The starting design is a 126-residue nanobody directed at the HTH-type transcriptional repressor GlcR. All structures and binding effects described here are inferred by computation, not observed in experiments.

Target sequence: MLKAERHKYILGKLKEDSRVITTDLAMHLDLSEDTIRRDLNELNGKKFLKKVYGGGIQITDNHPTIFDFIITSEDEKIKIATKALPLLHDGQVIIMSGGSTNLVFAKLIPPSLRATIYTYSLRIAMQLSQHPNIDIIFIGGKMQKNAMVTIGMDVIKVVSKIKADICFIGASGINIQQGLTEIDYEVSIVKKAMMEASDKVVTMFACNKLNTKVPHVVCELSQLSTIVTDLNPKDPRLDEYWKSGVSIL

Starting nanobody: QVQLQESGGGLVAAGGSLRLSCAASGNISRFLGMGWYRQAPGKERELVASITIDGYAHYADSVKGRFTISRDNAKNTVYLAMASLKPEDTAVYYCAAAKELISYVLWDKPDKYDYWGQGTQVTVSS

Predicted starting complex, target first:
Amino acid sequence: MLKAERHKYILGKLKEDSRVITTDLAMHLDLSEDTIRRDLNELNGKKFLKKVYGGGIQITDNHPTIFDFIITSEDEKIKIATKALPLLHDGQVIIMSGGSTNLVFAKLIPPSLRATIYTYSLRIAMQLSQHPNIDIIFIGGKMQKNAMVTIGMDVIKVVSKIKADICFIGASGINIQQGLTEIDYEVSIVKKAMMEASDKVVTMFACNKLNTKVPHVVCELSQLSTIVTDLNPKDPRLDEYWKSGVSIL
Amino acid sequence: QVQLQESGGGLVAAGGSLRLSCAASGNISRFLGMGWYRQAPGKERELVASITIDGYAHYADSVKGRFTISRDNAKNTVYLAMASLKPEDTAVYYCAAAKELISYVLWDKPDKYDYWGQGTQVTVSS
């Protein structure tokens, strides 16, 4: 594959996903990580992307802090999402936040599930529109383009009237002292409303989010029902989280 | 380039069992999905089973409970254990692999798979 073809592929994926991961690119292109790293260095030097640890991100004026430079491979998200599938039952009313782990989760939902799913995420709504037995309700409002989610009072008003059995909420960071945190203020407000509207609160994240924090607190650990990670539930890194009384998968 | 090679096909009596394997070779990448399709004479190619890199498996209704798909990620190999075989299971069985995660509702779609094997014949005698 010519270098120009690789760079076109990388920039195309960046446009679609707002980020690229070195290990995923190496896998999809059948190339070494060193080759991909050199490609990302060259593209970063030409200002076509911003190189970060583990990959590259789209250049924006409002791009988040150093925490957003820690990105997670698709393998880890598949593992996390697979663990969460047994939490789904026919007849549930569900709220799903955005995020790439929730998108993978949506892709793995079996066609036989009969449920109502509310979401403010455009990507989740598009994915679930293909599902034959899910009644999908997309909550409209002002678009926050970086995450492709709706935000603001219109979203909060709808979410606040939902009586959900369970919600699936992504995290920008999680730690013992502050709990679940979110990088974007307006998204954090919607996530608080989701949590309050739901009987059970599930958060799904890769282990690189453990013991990290970003500015906006969504909830304390005691308000979570279940944490789903790529770690074994008996991993010592989870010991302090178990003490909060949350179930861990 | 990446090549998929099926093995384990053959002739078996009805009620019998057979185990197919499919090994990937060449410039090996990780496959987020692997699976088996089959095509009987005069019929369209149909999904038999598919499995994610984490081992989450899906089955066609016609084989559920009789067939088991598994994979060995270290060897880039997928297996299909077929039990209680019926004459209706007679077909050419094709291995397929995908670099990207295929949505469950779409993985019966052959165009979502990046690589295909040459096929192996399974014949179930009455």

Residues are numbered sequentially along each chain, without an antibody numbering scheme. All three binding loops meet the target. CDR1 lies by target M27 and D30, with binder R30 forming a salt bridge to D75. CDR2 rests on the helix carrying target D75, I78, K79 and T82. CDR3 stretches from target H28 across K107 and L108 to P111, Q127 and H131. Each round alters the parent sequence, meaning the best design so far.

## Round 1: position 103

With S103→P in CDR3, predicted binding is much stronger. Serine touches target K107 and hydrogen-bonds to Q127. Proline gives up that bond but packs against both, and binder Y104 gains contact with target I109. The ring probably steadies the loop in a shape that suits this surface. The change is carried forward.

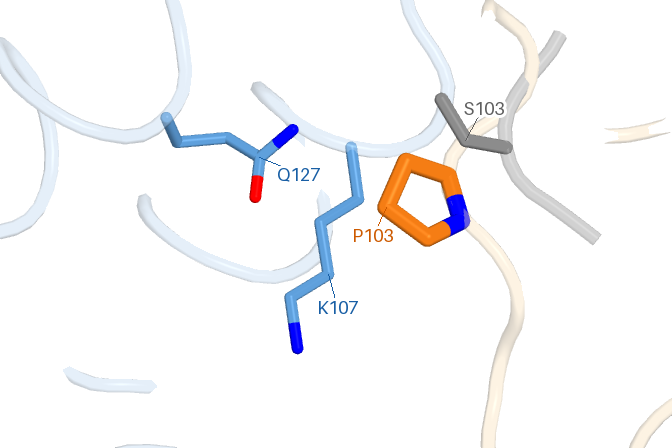
S103→P beside target K107 and Q127, with the old side chain gray, the new one orange and target residues blue. Throughout, dashed lines are the polar contacts of just the one model drawn; a bond that most other predictions lack is treated as absent in the text.

## Round 2: positions 54 and 103

Combining D54→A in CDR2 with P103→G in CDR3 makes predicted binding much weaker. In the parent, D54 touches target K79 and P103 lies against K107 and Q127. The variant has no reliable placement on the target. Both side chains shrink and glycine adds flexibility, so either change could be responsible.

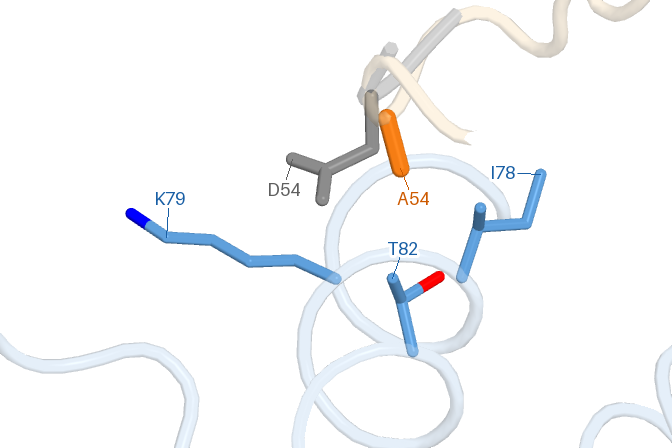
D54→A near target I78, K79 and T82, with the variant overlaid on the parent's pose.

## Round 3: positions 54 and 105

A variant with D54→Y and, in CDR3, V105→A is expected to be a much weaker binder. Tyrosine puts a bulky ring by target K79, while alanine trims a side chain that rests on target P111 and H131. No dependable pose emerges to separate their effects.

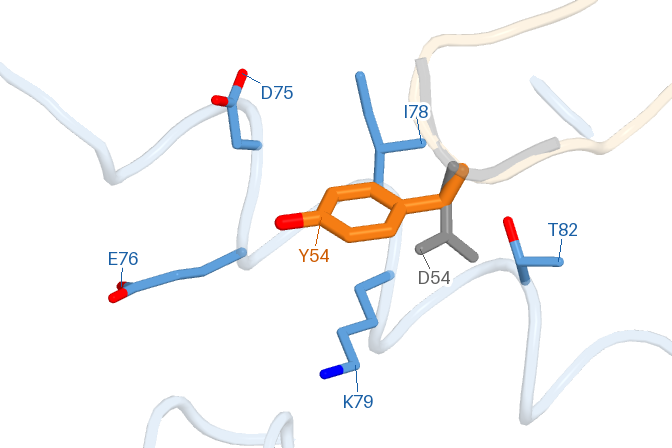
D54→Y by target D75, I78, K79 and T82.

## Round 4: position 104

Y104→F in CDR3 gives weaker predicted binding. Phenylalanine lacks only the hydroxyl, and it keeps the backbone hydrogen bond to target K107 and the packing along L108 through P111. Binder L32 even gains target M27. These contacts do not explain the decline.

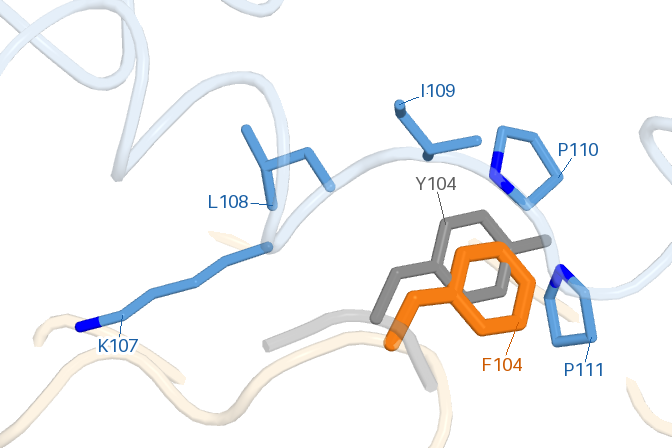
Y104→F along target K107 through P111, with the parent overlaid on the new pose.

## Round 5: positions 56 and 103

Predicted binding is much weaker with Y56→I in CDR2 together with P103→E. The parent's tyrosine covers target T82, L85 and L108, a span that isoleucine may be too short for. Glutamate, though it could in principle pair with target K107, removes proline's restraint on the loop. The variant cannot be placed with confidence, so both explanations remain tentative.

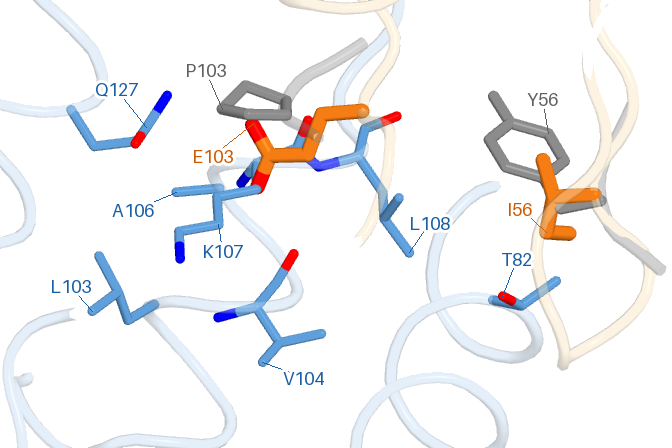
Y56→I and P103→E near target T82, K107, L108 and Q127, overlaid on the parent's pose.

## Round 6: position 54

D54→Y alone is expected to yield a much weaker binder. The ring reaches target D75 and I78 as well as K79, while binder Y104 loses target I109. Its bulk may disturb how the nanobody sits, despite the wider contact. This change could account for round 3 without V105→A.

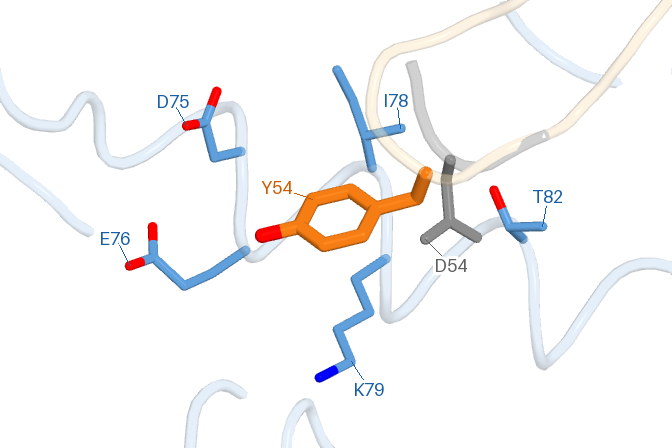
D54→Y alongside target D75, I78, K79 and T82.

## Round 7: positions 52 and 104

With T52→I in CDR2 and Y104→V in CDR3, predicted binding is stronger. Threonine only grazes target I78 and L108, whereas isoleucine packs against L108. Valine lets go of target I109 and P110 but retains L108, P111 and the backbone bond to K107.

Nearby, binder D54 trades target K79 for a hydrogen bond to T82, and binder Y56 bonds to the backbone of target L108. The branched, nonpolar pair may fit more snugly around that leucine, though neither change earns the credit alone. Both enter the parent sequence.

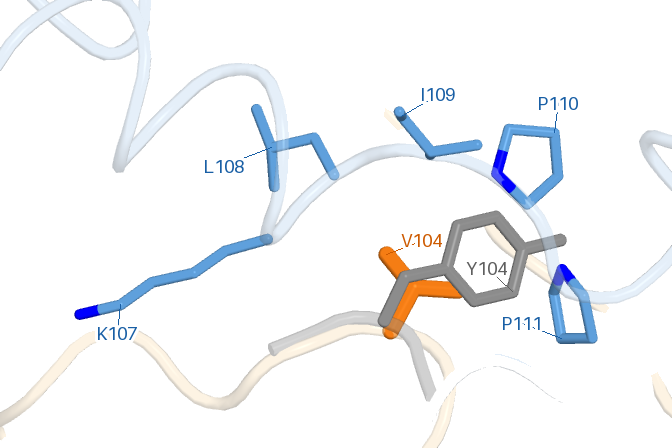
Y104→V against target K107 through P111, with the previous parent overlaid on the new pose.

## Round 8: positions 99 and 105

The CDR3 changes K99→S and V105→P make predicted binding much weaker. Lysine touches target H28 and forms a salt bridge with D30, while the short, neutral serine holds no lasting contact. Proline keeps target Q130 and H131 but loses P111, and binder Y56 loses its bond to target L108. Either change could be costly.

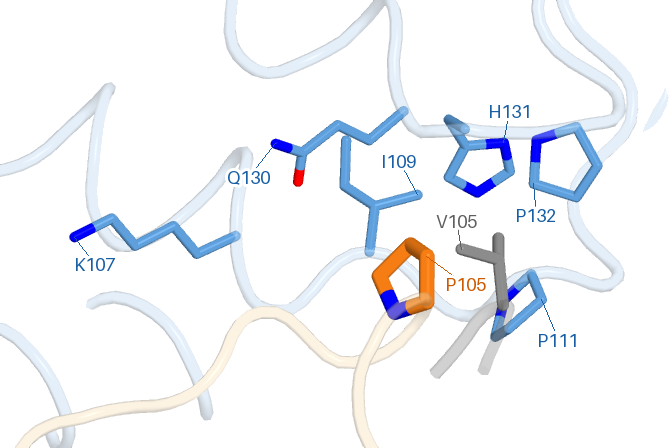
V105→P near target P111, Q130, H131 and P132.

## Round 9: positions 54 and 103

Pairing D54→E with P103→S is expected to give a weaker binder. The longer glutamate touches target K79 in place of I78 and T82, losing the T82 hydrogen bond. Serine bonds to target Q127 and the backbone of K107. As in round 1, serine's hydrogen bonding may be worth less than proline's rigidity, although glutamate could contribute to the loss.

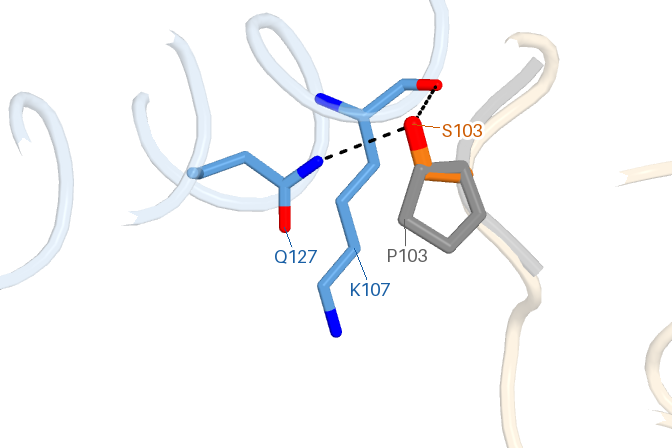
P103→S beside target K107 and Q127.

## Round 10: position 29

S29→Y in CDR1 leaves predicted binding about the same. Serine only brushes target M27 and D30, and tyrosine settles against D30. An aromatic ring on a charged residue apparently adds little, and the parent stays as it is.

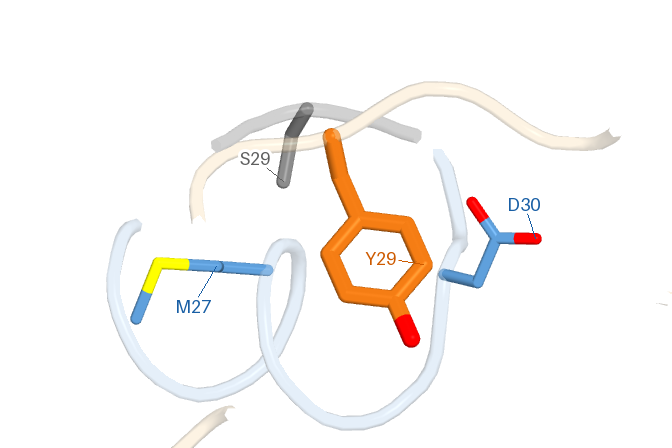
S29→Y near target M27 and D30.

## Round 11: position 101

After L101→F in CDR3, predicted binding is much weaker. Leucine nestles among target I78, V104, K107 and L108, but phenylalanine keeps only K107 and L108. Binder I52 also loses target L108, and binder V104 loses P111, despite gains for binder I53 and Y56. The site seems to need a particular shape as well as nonpolar character.

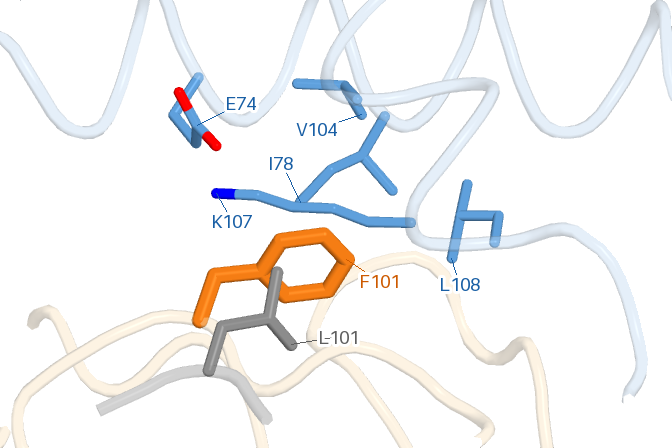
L101→F among target I78, V104, K107 and L108.

## Round 12: positions 27 and 106

N27→L in CDR1 with L106→G in CDR3 is expected to make a much weaker binder. The original residues only skim target D30 and Q130, respectively, and neither replacement holds a contact. Yet the pose shifts, separating binder L32 from target I78 and binder I52 from L108, and breaking the T82 hydrogen bond. One or both peripheral residues may support loop shape.

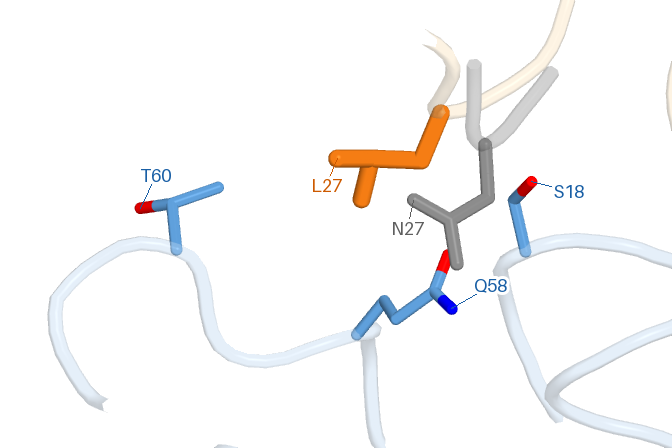
N27→L with target S18, Q58 and T60, the parent overlaid on the new pose.

## Round 13: positions 30 and 101

With R30→N in CDR1 and L101→H, predicted binding is much weaker. Arginine lies on target M27 and pairs with D75, a salt bridge that asparagine cannot form. Histidine brings a polar ring to leucine's largely nonpolar site. No trustworthy pose results, and either change might be the cause.

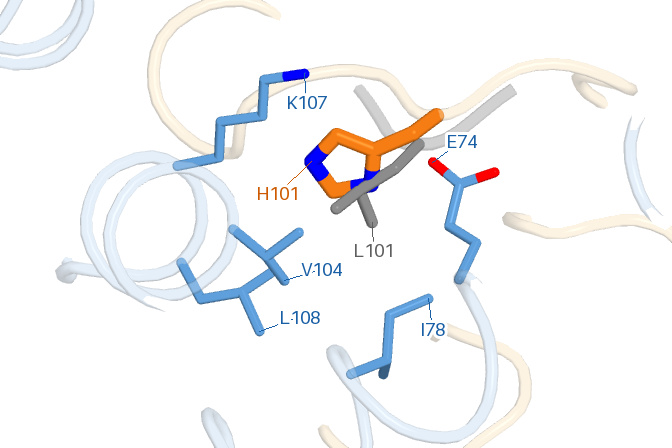
L101→H near target I78, V104, K107 and L108, overlaid on the parent's pose.

## Round 14: position 54

D54→T is expected to produce a stronger binder. Threonine preserves aspartate's packing on target I78 and T82 and its hydrogen bond to T82, and adds K79. Binder I53 gains target D75, although binder Y56 loses T82 and L101 loses target V104. A compact side chain with both a hydroxyl and a methyl group seems well matched to this partly polar helix face. The parent sequence now includes T54.

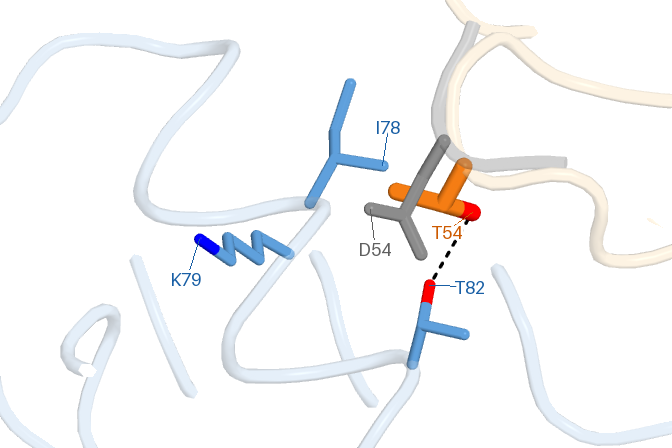
D54→T against target I78, K79 and T82.

## Round 15: positions 29 and 33

The CDR1 changes S29→R and G33→L give stronger predicted binding. Where serine scarcely reaches target M27, arginine packs against it and bonds to the backbone of L31, while its own backbone bonds to target D30. Binder K99 gains a bond to the target M27 backbone and a salt bridge with D30, and L101 exchanges target L108 for V104.

Position 33 has no steady target contact before or after, but leucine could shape the loop, so arginine cannot take sole credit. Both changes are kept.

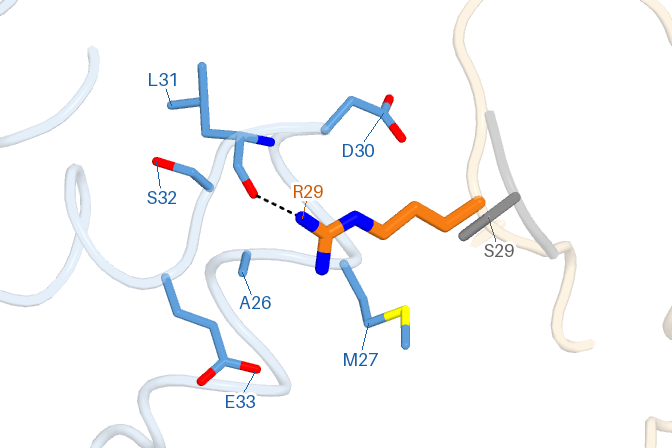
S29→R beside target M27, D30 and L31.

## Round 16: positions 53 and 56

Predicted binding is weaker with I53→R and Y56→M in CDR2. Isoleucine rests on target D75 and I78. Arginine leaves I78, touches M27 and forms salt bridges with E74 and D75. Methionine packs on target T82, L85 and L108 but lacks tyrosine's bond to the L108 backbone.

Meanwhile, binder R30 switches its salt bridge from target D75 to D30, and binder T54 loses its bond to target T82. The new charge pairs may simply displace useful contacts, though neither change is tested alone.

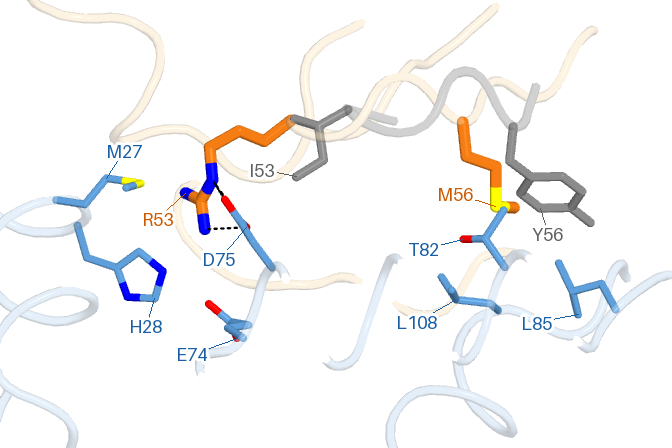
I53→R and Y56→M near target M27, E74, D75, T82, L85 and L108.

## The resulting design

The best design comes from round 15 and carries S29→R, G33→L, T52→I, D54→T, S103→P and Y104→V. It is expected to be a much stronger binder than the start, and its interface is modelled with confidence.

Final nanobody: QVQLQESGGGLVAAGGSLRLSCAASGNIRRFLLMGWYRQAPGKERELVASIIITGYAHYADSVKGRFTISRDNAKNTVYLAMASLKPEDTAVYYCAAAKELIPVVLWDKPDKYDYWGQGTQVTVSS

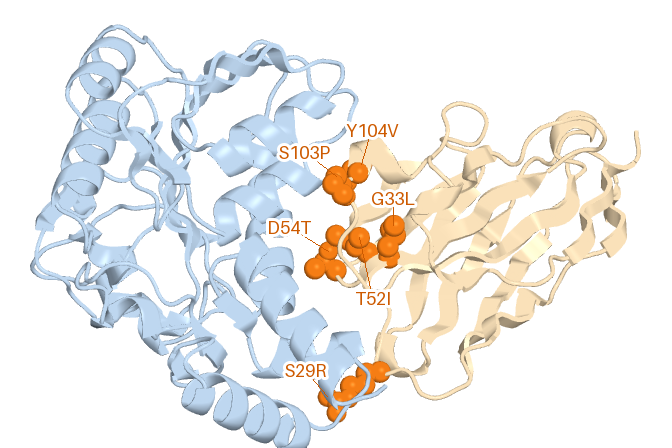
The whole final complex, with the target pale blue, the binder pale orange and side chains that differ from the start as orange spheres.

## What GlcR asks of a binder

The predictions favor well-fitted nonpolar side chains around target I78, V104 and L108. Binder L101 is the best-supported example, with I52, I53 and V104 nearby. They also favor rigid proline at binder 103, against target K107 and Q127, and compact threonine at 54, bonding to target T82.

Evidence from paired changes is less certain. It supports long, positive side chains at binder 29, 30 and 99, facing the target's M27 to L31 stretch and D75. It also supports tyrosine at 56 for its bond to the target L108 backbone, and valine at 105 against target P111.

The predictions argue against aromatic bulk at binder 54 or 101, and against phenylalanine in place of tyrosine at 104. They also suggest caution with glycine in CDR3 and with new charges that compete for existing partners.